# Mutational analysis of a minibinder against an Rrf2 family transcriptional regulator

Target, an Rrf2 family transcriptional regulator from Planctomycetota: MLSAKSQYACLAMLQLAQDYASGETVQVRRIAERHGIPSTFLVQILHELKRAGLATSTRGAAGGYRLSRPPADITLADVVDVFETADEPAECAAAQSPWGPAMHEVCCELSRARHERLQSVTLAELHERSAEGAEAMFYI

Starting binder, an 88-residue minibinder: HSKSEEEKEEERLENLKEELVDLADFHYDENRKEFERIAKKYGEKEARKILAEFIYEELKKPMPLPMSKEEMLKLIEEAVKRVVEEQQ

Modelled complex:
């Protein structure tokens, strides 16, 4: 499951993706208010996204954030990997059990499958899914 | 060629300082009029200290910080000073 920090990061990146084509930067206040993210926590998240090369910023009252590259070139894995260790070992508390190695292998397979799924979704695709879902609600 | 423990700690500190500048930039902008009011009445150094204390309280809400309150406030005040001077 994605941590709350990773989920907020994805929401922030989707907002930046929505505004990417216009060339406009997006202020922290707008992201925080629209998506219900505490402002200080959002600044910390955006700092890490900037450090990872996924966003750029301009300082000052007229400043804000924008994606560093097109939404089609950024996957959910790119975002999630900033906040969750991709190499984190799946440690089994039952390592001394005769079943420990088998349980470890299953955990590794699940971790790999999760990461592959995240790699398969771009921000552009996820943004498009959200817009299609909203339109579908209007045709009921 | 793995990094030494000292090199890793230096990188963590530098990243923290950069993060604190981003936080100072946001909170200074959000509180500019109050900052200027306090600075006029009590001096800019006192205004920076008050803003740094506000940022410190915001940072510690979700979890404990990696260093003492005094150390954190020093780093935050330096970040606030940088942001204020860049906009003057």
């Amino acid at each position: 499951m994605l941590s709350a920090k990773s989920q907020y990061a994805c929401l922030a990146m989707l907002q930046l993706a929505q505004d990417y084509a216009s060339g406009e930067t997006v202020q922290v206040r707008r992201i925080a208010e629209r998506h219900g993210i505490p402002s200080t926590f959002l600044v910390q998240i955006l700092h890490e996204l900037k450090r990872a090369g996924l966003a750029t910023s301009t300082r000052g009252a007229a400043g804000g954030y924008r994606l560093s590259r097109p939404p089609a070139d950024i996957t959910l894995a790119d975002v999630v990997d900033v906040f969750e260790t991709a190499d984190e070992p799946a440690e089994c508390a039952a390592a001394q059990s005769p079943w420990g190695p088998a349980m470890h292998e299953v955990c590794c397979e699940l971790s790999r499958a999760r990461h592959e799924r995240l790699q398969s979704v771009t921000l552009a695709e996820l943004h498009e899914r959200s817009a299609e879902g909203a339109e579908a609600m209007f045709y009921i | 060629h793995s990094k030494s423990e000292e090199e890793k700690e230096e990188e963590r500190l530098e990243n923290l300082k950069e993060e604190l500048v981003d936080l100072a930039d946001f909170h200074y902008d959000e509180n500019r009029k109050e900052f200027e009011r306090i600075a006029k009445k009590y001096g800019e150094k006192e205004a920076r200290k008050i803003l740094a204390e506000f940022i410190y309280e915001e940072l510690k809400k979700p979890m404990p910080l990696p260093m003492s309150k005094e150390e954190m406030l020093k780093l935050i005040e330096e970040a606030v000073k940088r942001v204020v001077e860049e906009q003057q």

The site combines a helical surface of the target, including Thr40, Val43, Gln44, His47, Lys50 and Arg51, with a loop carrying Arg59, Gly60 and Ala61. Helix 1 of the binder supplies most of the starting contacts, from Asn15 to Asp29, with smaller contributions from helices 2 and 3. All structures and effects on binding are computed rather than measured, and reflect a model's assessment of the interface. Each mutant is built on and compared with the reference, meaning the best design up to that point, initially the starting binder.

## 1. E19D

If the binder is edited by E19D, it is predicted to bind the target far less strongly. Binder Glu19, on helix 1, hydrogen-bonds to target Gln44 and lies against Gln44 and His47, whereas the Asp19 mutant cannot be placed reliably. Aspartate keeps the charge but has one methylene fewer, which may leave too little nonpolar surface to cover these target residues.

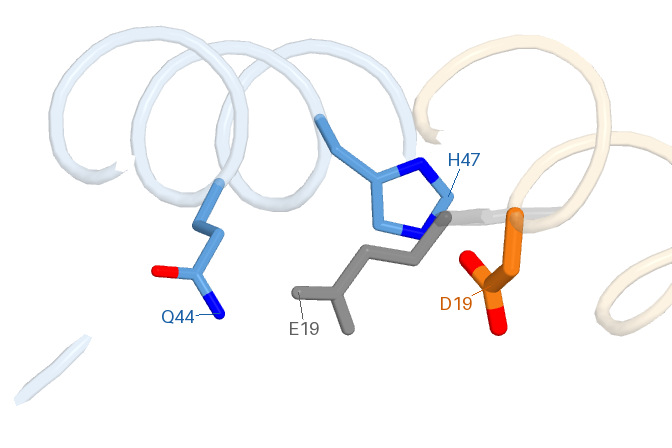
E19D overlaid on the reference pose, with the old side chain in gray, the new one in orange and target Gln44 and His47 in blue. Each close-up shows one of several predicted models, with close polar atoms joined by dashes; the text counts only contacts that most of the models share.

## 2. F26V

If F26V is engineered into the binder, the target is expected to find it a much looser partner. Binder Phe26 projects from helix 1 onto target Val28, Ser39 and Val43, and with valine no dependable complex emerges. Valine is also hydrophobic, but is probably too small to fill this patch.

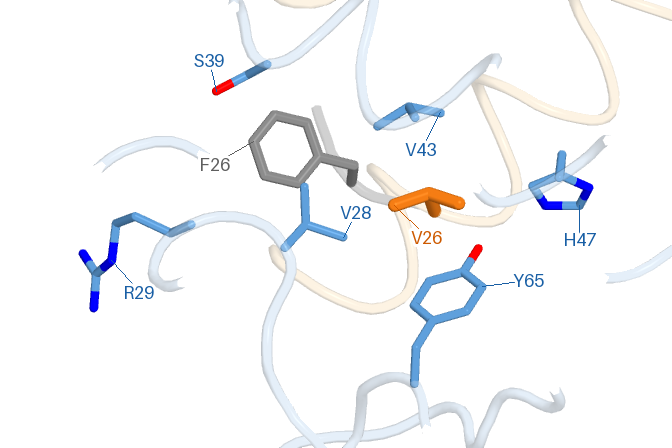
F26V with the surrounding target residues, including Val28, Ser39 and Val43.

## 3. F26D

Introducing F26D sharply lowers predicted binding. The ring that covers target Val28, Ser39 and Val43 is gone, and the binder's position becomes uncertain. A likely reason is that aspartate both vacates space and brings a charge to a largely nonpolar surface.

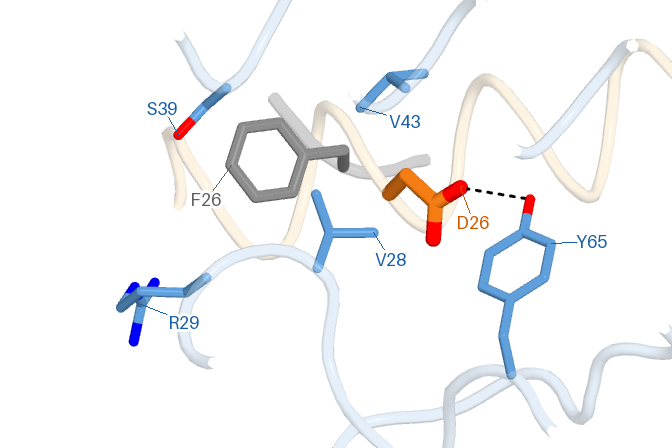
F26D beside target Val28, Arg29, Ser39, Val43 and Tyr65.

## 4. D29N

Edited by D29N, the binder is predicted to bind far more strongly. Binder Asp29, on helix 1, rests against target Gly60 and Ala61 and hydrogen-bonds to the Ala61 backbone. Asn29 keeps the packing without that bond, while binder Glu18 gains a salt bridge to target Arg59.

These contacts do not fully explain so large a gain. A neutral amide may be easier than a carboxylate to strip of water against this loop. The mutant becomes the reference, and D29N is carried forward.

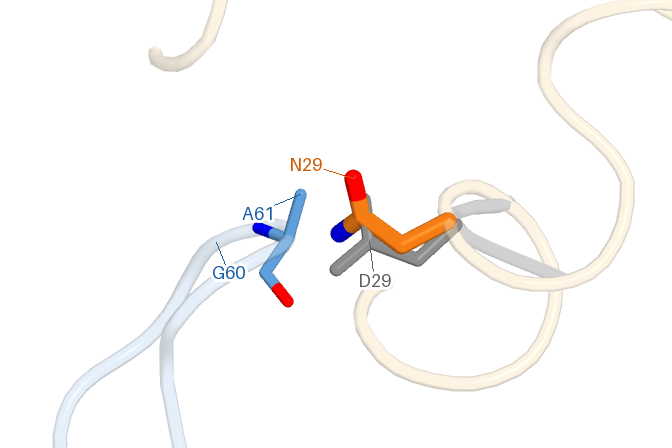
D29N next to target Gly60 and Ala61.

## 5. E19L

With E19L engineered in, the target is expected to find the binder an essentially unchanged partner. Binder Leu19 lies against target Gln44 and His47, giving up the glutamate's hydrogen bond to Gln44 but also removing a negative charge near target Glu48. Elsewhere, binder Leu23 loses contact with target Gln44, and binder Glu86 loses its salt bridge to target Arg59. Gains and losses plausibly cancel, and the reference keeps Glu19.

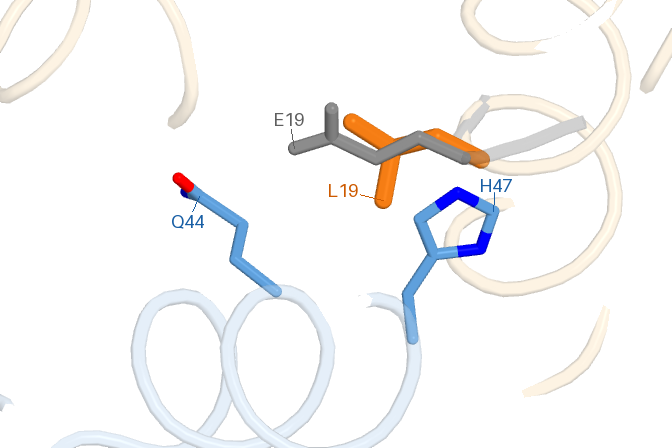
E19L alongside target Gln44 and His47.

## 6. E18Q

Introducing E18Q is predicted to lower binding. Binder Glu18, on helix 1, forms a salt bridge with target Arg59, whereas Gln18 only grazes target His47 and Arg59. Because the two side chains are nearly the same size, the lost charge is the likely cause.

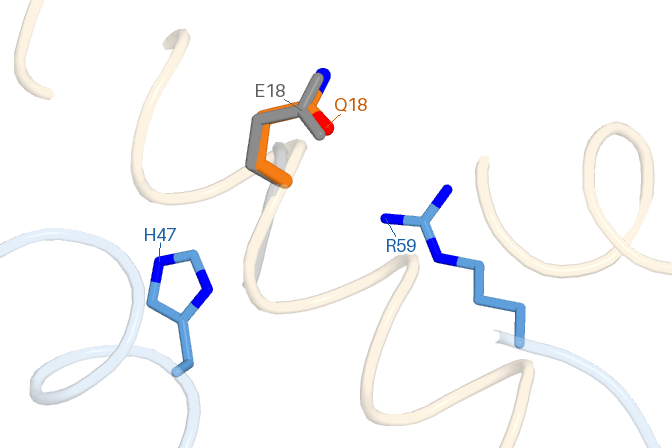
E18Q near target His47 and Arg59.

## 7. V21E

If the binder is edited by V21E, it is predicted to bind about as strongly. On helix 1, binder Val21 leans against target Arg59, and Glu21 replaces that contact with a salt bridge. The arginine loses its bridge to binder Glu18 and is no longer near the like charge of binder Arg82. It appears to trade one acidic partner for another, and the mutation is not retained.

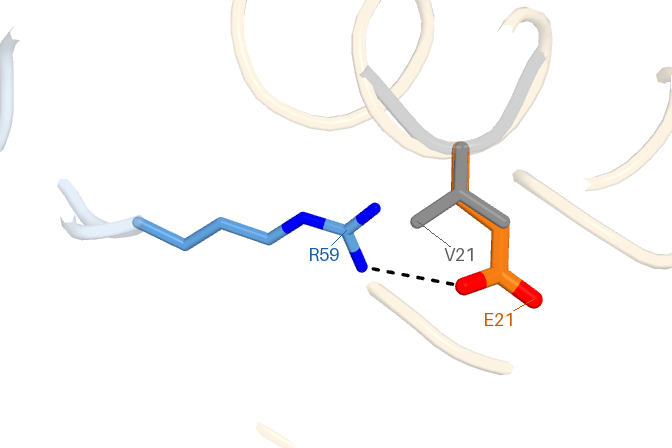
V21E beside target Arg59.

## 8. E19D/F26Y

If E19D/F26Y is engineered into the binder, the target is expected to find it a far looser partner. In the reference, binder Glu19 meets target Gln44 and His47, and binder Phe26 covers target Val28, Ser39 and Val43. The double mutant has no reliable binding geometry. E19D was already very damaging in the starting binder and could account for the result, so the effect of the tyrosine hydroxyl remains unresolved.

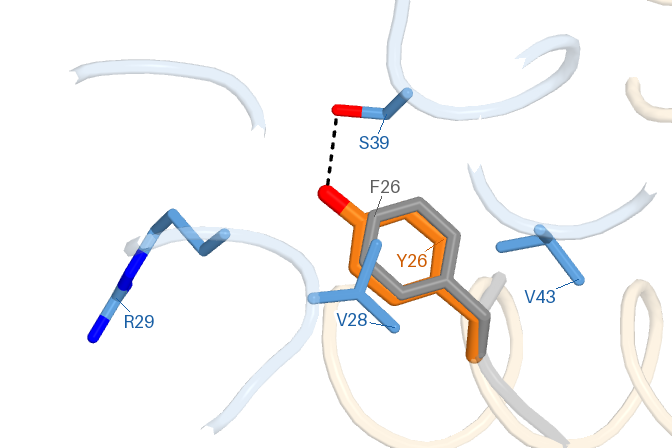
The F26Y mutation with target Val28, Arg29, Ser39 and Val43.

## 9. F26S

Introducing F26S greatly lowers modelled binding. Without the phenyl ring against target Val28, Ser39 and Val43, the binder cannot be positioned with confidence. Valine, aspartate and serine differ widely in polarity yet fare alike, suggesting that the patch needs a large nonpolar side chain.

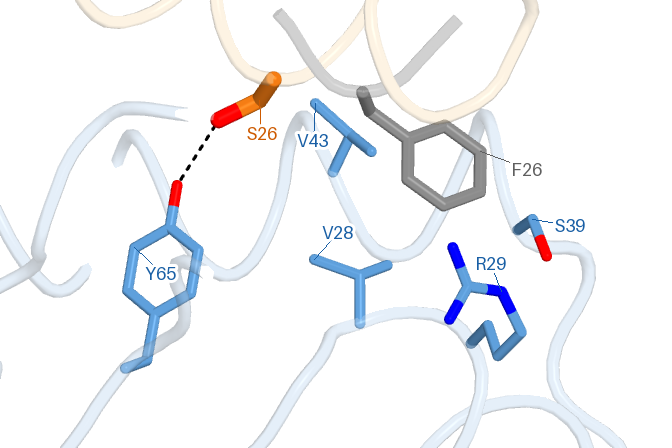
F26S among target Val28, Arg29, Ser39, Val43 and Tyr65.

## 10. D22L

Edited by D22L, the binder is predicted to bind much less strongly. Binder Asp22, in the middle of the contact face of helix 1, hydrogen-bonds to target His47 and forms a salt bridge with target Lys50. Leucine has a similar branched shape but can make neither interaction, which may be why no well-defined complex is obtained.

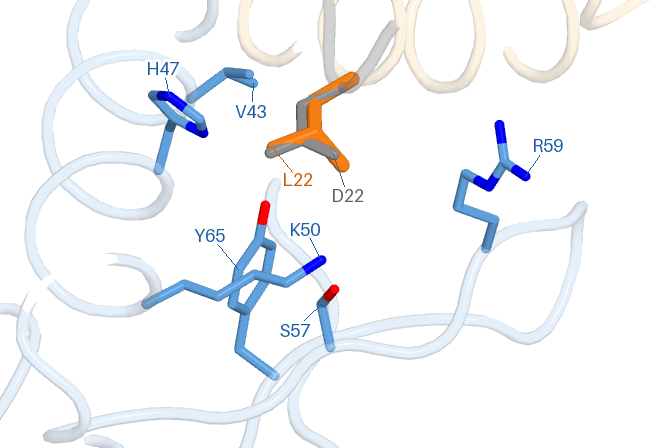
D22L with nearby target residues, including His47, Lys50 and Arg59.

## 11. D22W

With D22W engineered in, the target is expected to find the binder a looser partner. Binder Trp22 exchanges the aspartate's polar bonds for broad contact with target His47, Lys50, Ser57, Thr58 and Arg59. Binder Glu19 settles against target Gln44 and is no longer close to target Glu48. Meanwhile, binder Asn15 loses a backbone hydrogen bond with target His47, and binder Glu18 its bridge to target Arg59. The large ring may recover part of what is lost, which would explain a milder penalty than with leucine.

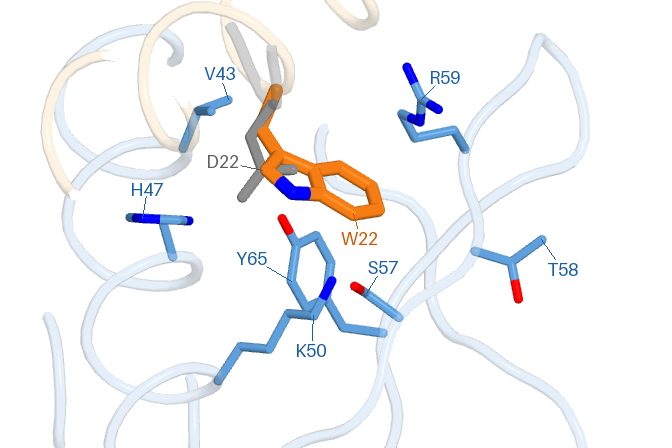
D22W with target residues including His47, Lys50, Ser57, Thr58 and Arg59.

## 12. D25T

Introducing D25T is predicted to lower binding severely. Binder Asp25, on helix 1, lies against target Arg59 and hydrogen-bonds to the backbone of target Gly60, whereas Thr25 scarcely reaches the arginine. Binder Asn29 trades its packing on target Gly60 for a hydrogen bond to that residue's backbone, and the backbone bond between binder Asn15 and target His47 disappears. Neutral, β-branched threonine seems poorly suited to holding the loop.

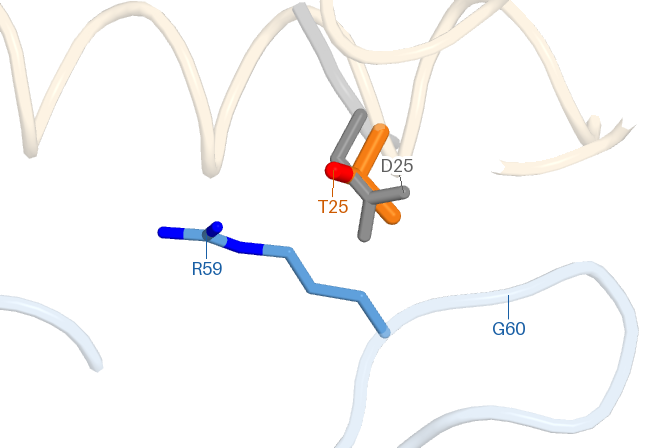
D25T next to target Arg59 and Gly60.

## 13. D22M/L23K

If the binder is edited by D22M/L23K, it is predicted to bind far less strongly. In the reference, binder Asp22 bonds to target His47 and Lys50, and its helix 1 neighbor Leu23 covers target Thr40, Val43 and Gln44. The mutant yields no trustworthy pose. Losing the aspartate may be enough, and a lysine charge beside target Val43 could add to the cost, but the two effects cannot be separated.

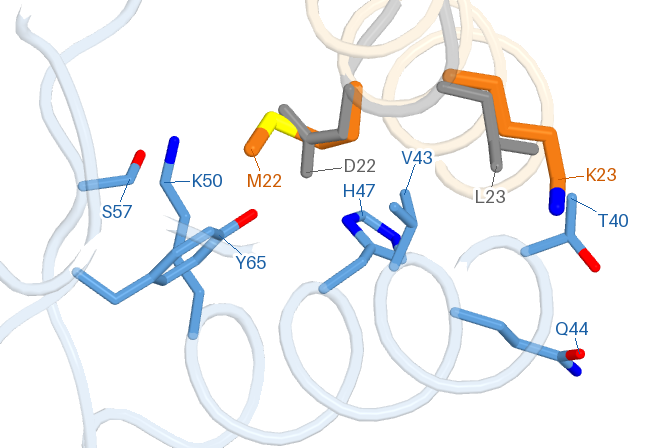
D22M/L23K with target residues including Thr40, Val43, Gln44, His47 and Lys50.

## 14. D25E

If D25E is engineered into the binder, the target is expected to find it a looser partner. Binder Glu25 keeps the aspartate's contact with target Arg59 and its bond to the target Gly60 backbone, and adds a salt bridge to the arginine. However, binder Glu18 and Val21 both lose hold of that arginine, and binder Asn29 no longer rests on target Gly60. The longer side chain appears to gain its bridge at its neighbors' expense.

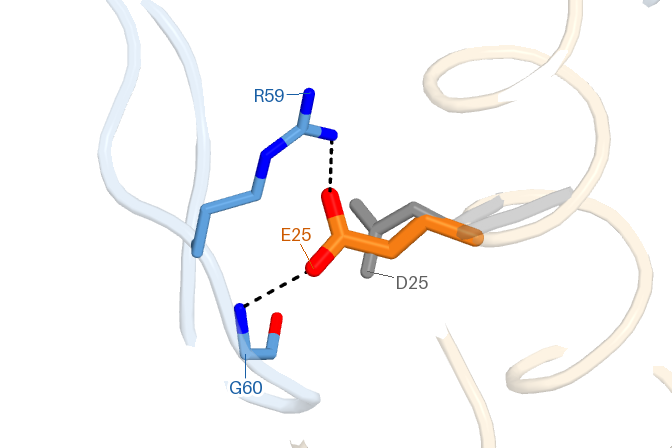
D25E beside target Arg59 and Gly60.

## 15. E19L/L59M

Introducing E19L/L59M raises predicted binding. Binder Leu19 again lies against target Gln44 and His47 without the glutamate's hydrogen bond or charge. On helix 2, binder Leu59 only brushes target Thr40 and Gln44, and Met59 only Thr40. Binder Pro62 gains contact with target Phe41, while binder Asn15, Glu18 and Leu23 lose, respectively, a backbone bond with target His47, the bridge to Arg59 and packing on Gln44.

E19L alone made little difference to this same reference, so the gain seems to require L59M, either by itself or in combination. The faint contacts of the methionine do not explain it, although a small shift of helix 2 might. Both mutations are carried forward with D29N in the new reference.

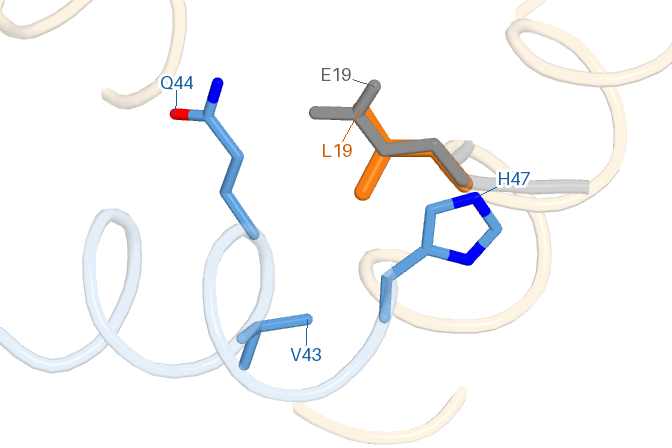
The E19L mutation with target Val43, Gln44 and His47.

## 16. N29G

Edited by N29G, the binder is predicted to bind less strongly. Binder Asn29 sits against target Gly60 and Ala61, whereas Gly29 makes no persistent contact with the target. Being uncharged therefore seems insufficient here without a side chain to meet the loop. Glycine may also destabilize the helix.

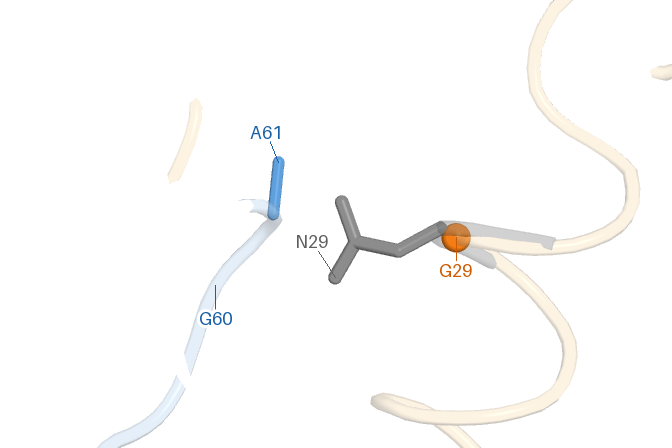
N29G near target Gly60 and Ala61.

## 17. L23A

With L23A engineered in, the target is expected to find the binder much the same partner. Binder Leu23 contacts target Thr40 and Val43, while Ala23 only skims Val43, and binder Glu58 loses its hydrogen bond to target Thr40. The contacts do not explain this tolerance, and the leucine may contribute less than its central location suggests. The reference keeps Leu23.

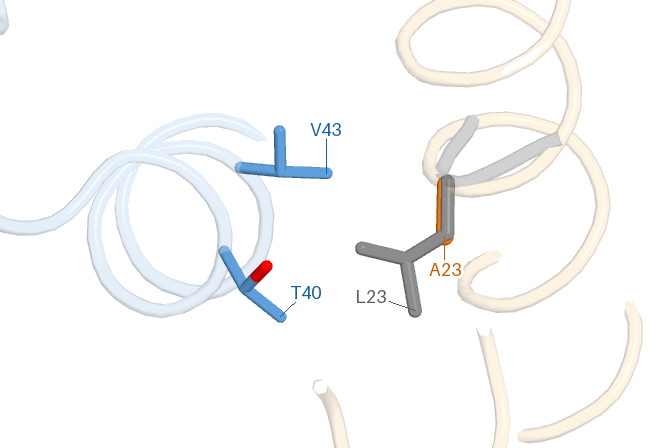
L23A alongside target Thr40 and Val43.

## 18. D22N

Introducing D22N is predicted to lower binding. In the current reference, binder Asp22 hydrogen-bonds to target His47 and forms salt bridges with target Lys50 and Arg59. Asn22 preserves only the hydrogen bond. With shape almost unchanged, this is the clearest indication that the negative charge matters at this position.

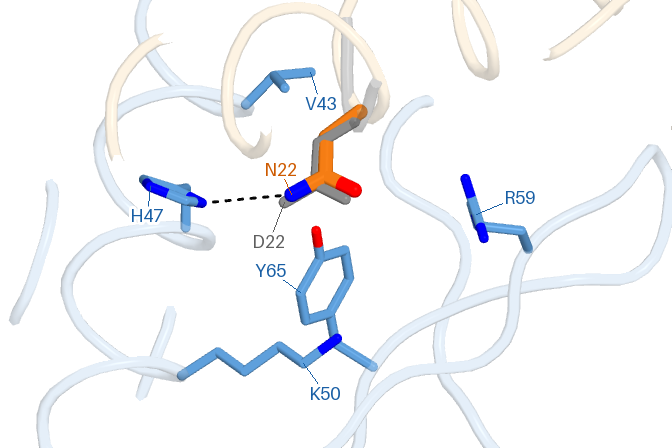
D22N with target Val43, His47, Lys50, Arg59 and Tyr65.

## 19. P62Y

If the binder is edited by P62Y, it is predicted to bind more strongly. Binder Pro62, on helix 2, touches only target Phe41, whereas Tyr62 spreads across target Pro38, Thr40 and Phe41. Aromatic rings fit well against proline and phenylalanine, so wider coverage of this surface probably accounts for the gain. The mutant becomes the reference.

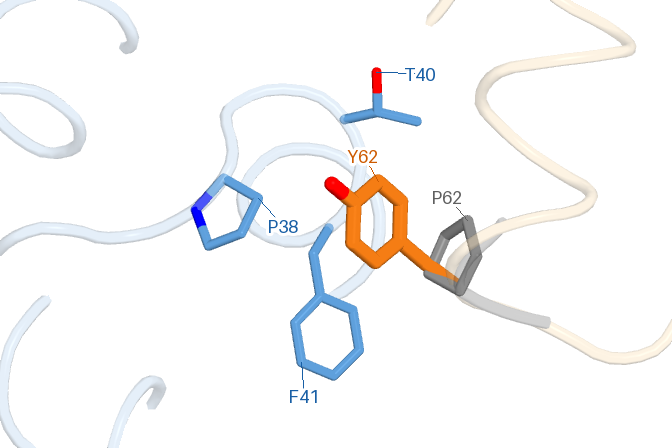
P62Y beside target Pro38, Thr40 and Phe41.

## The resulting design

The best design overall is E19L/D29N/L59M/P62Y. It is predicted to bind far more strongly than the starting binder, and its interface is modelled with confidence. That model also shows binder Glu30 in a salt bridge with target Arg29, and binder Met63, in a loop, against target Gln44.

Final sequence: HSKSEEEKEEERLENLKELLVDLADFHYNENRKEFERIAKKYGEKEARKILAEFIYEEMKKYMPLPMSKEEMLKLIEEAVKRVVEEQQ

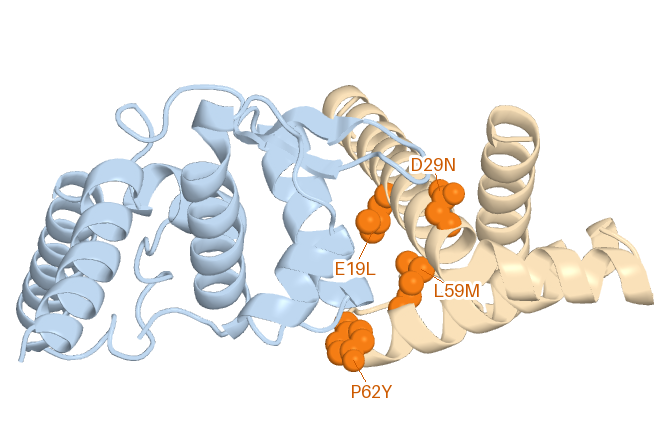
The whole final complex, with the target in pale blue, the binder in pale orange and the side chains changed by E19L/D29N/L59M/P62Y as orange spheres.

## What the target wants from a binder

The predictions favor an interface carried by binder positions 22, 25 and 26 on helix 1. Phenylalanine is preferred at 26, over target Val28, Ser39 and Val43. Aspartate is preferred both at 22, facing target His47 and Lys50, and at 25, where it meets target Arg59 and the Gly60 backbone.

Around this core, the predictions favor neutral asparagine at binder position 29 against the target loop, and tyrosine at 62 over target Pro38, Thr40 and Phe41. Binder position 19 accepts glutamate or leucine, and leucine paired with methionine at 59 does better. Glutamate at 21 and alanine at 23 are tolerated without benefit.

The predictions disfavor small side chains at binder position 26, uncharged ones at 22, threonine or glutamate at 25, aspartate at 19, and aspartate or glycine at 29. They also disfavor neutralizing binder Glu18 where it pairs with target Arg59. New salt bridges to that arginine, from position 21 or 25, displace existing contacts and bring no predicted gain.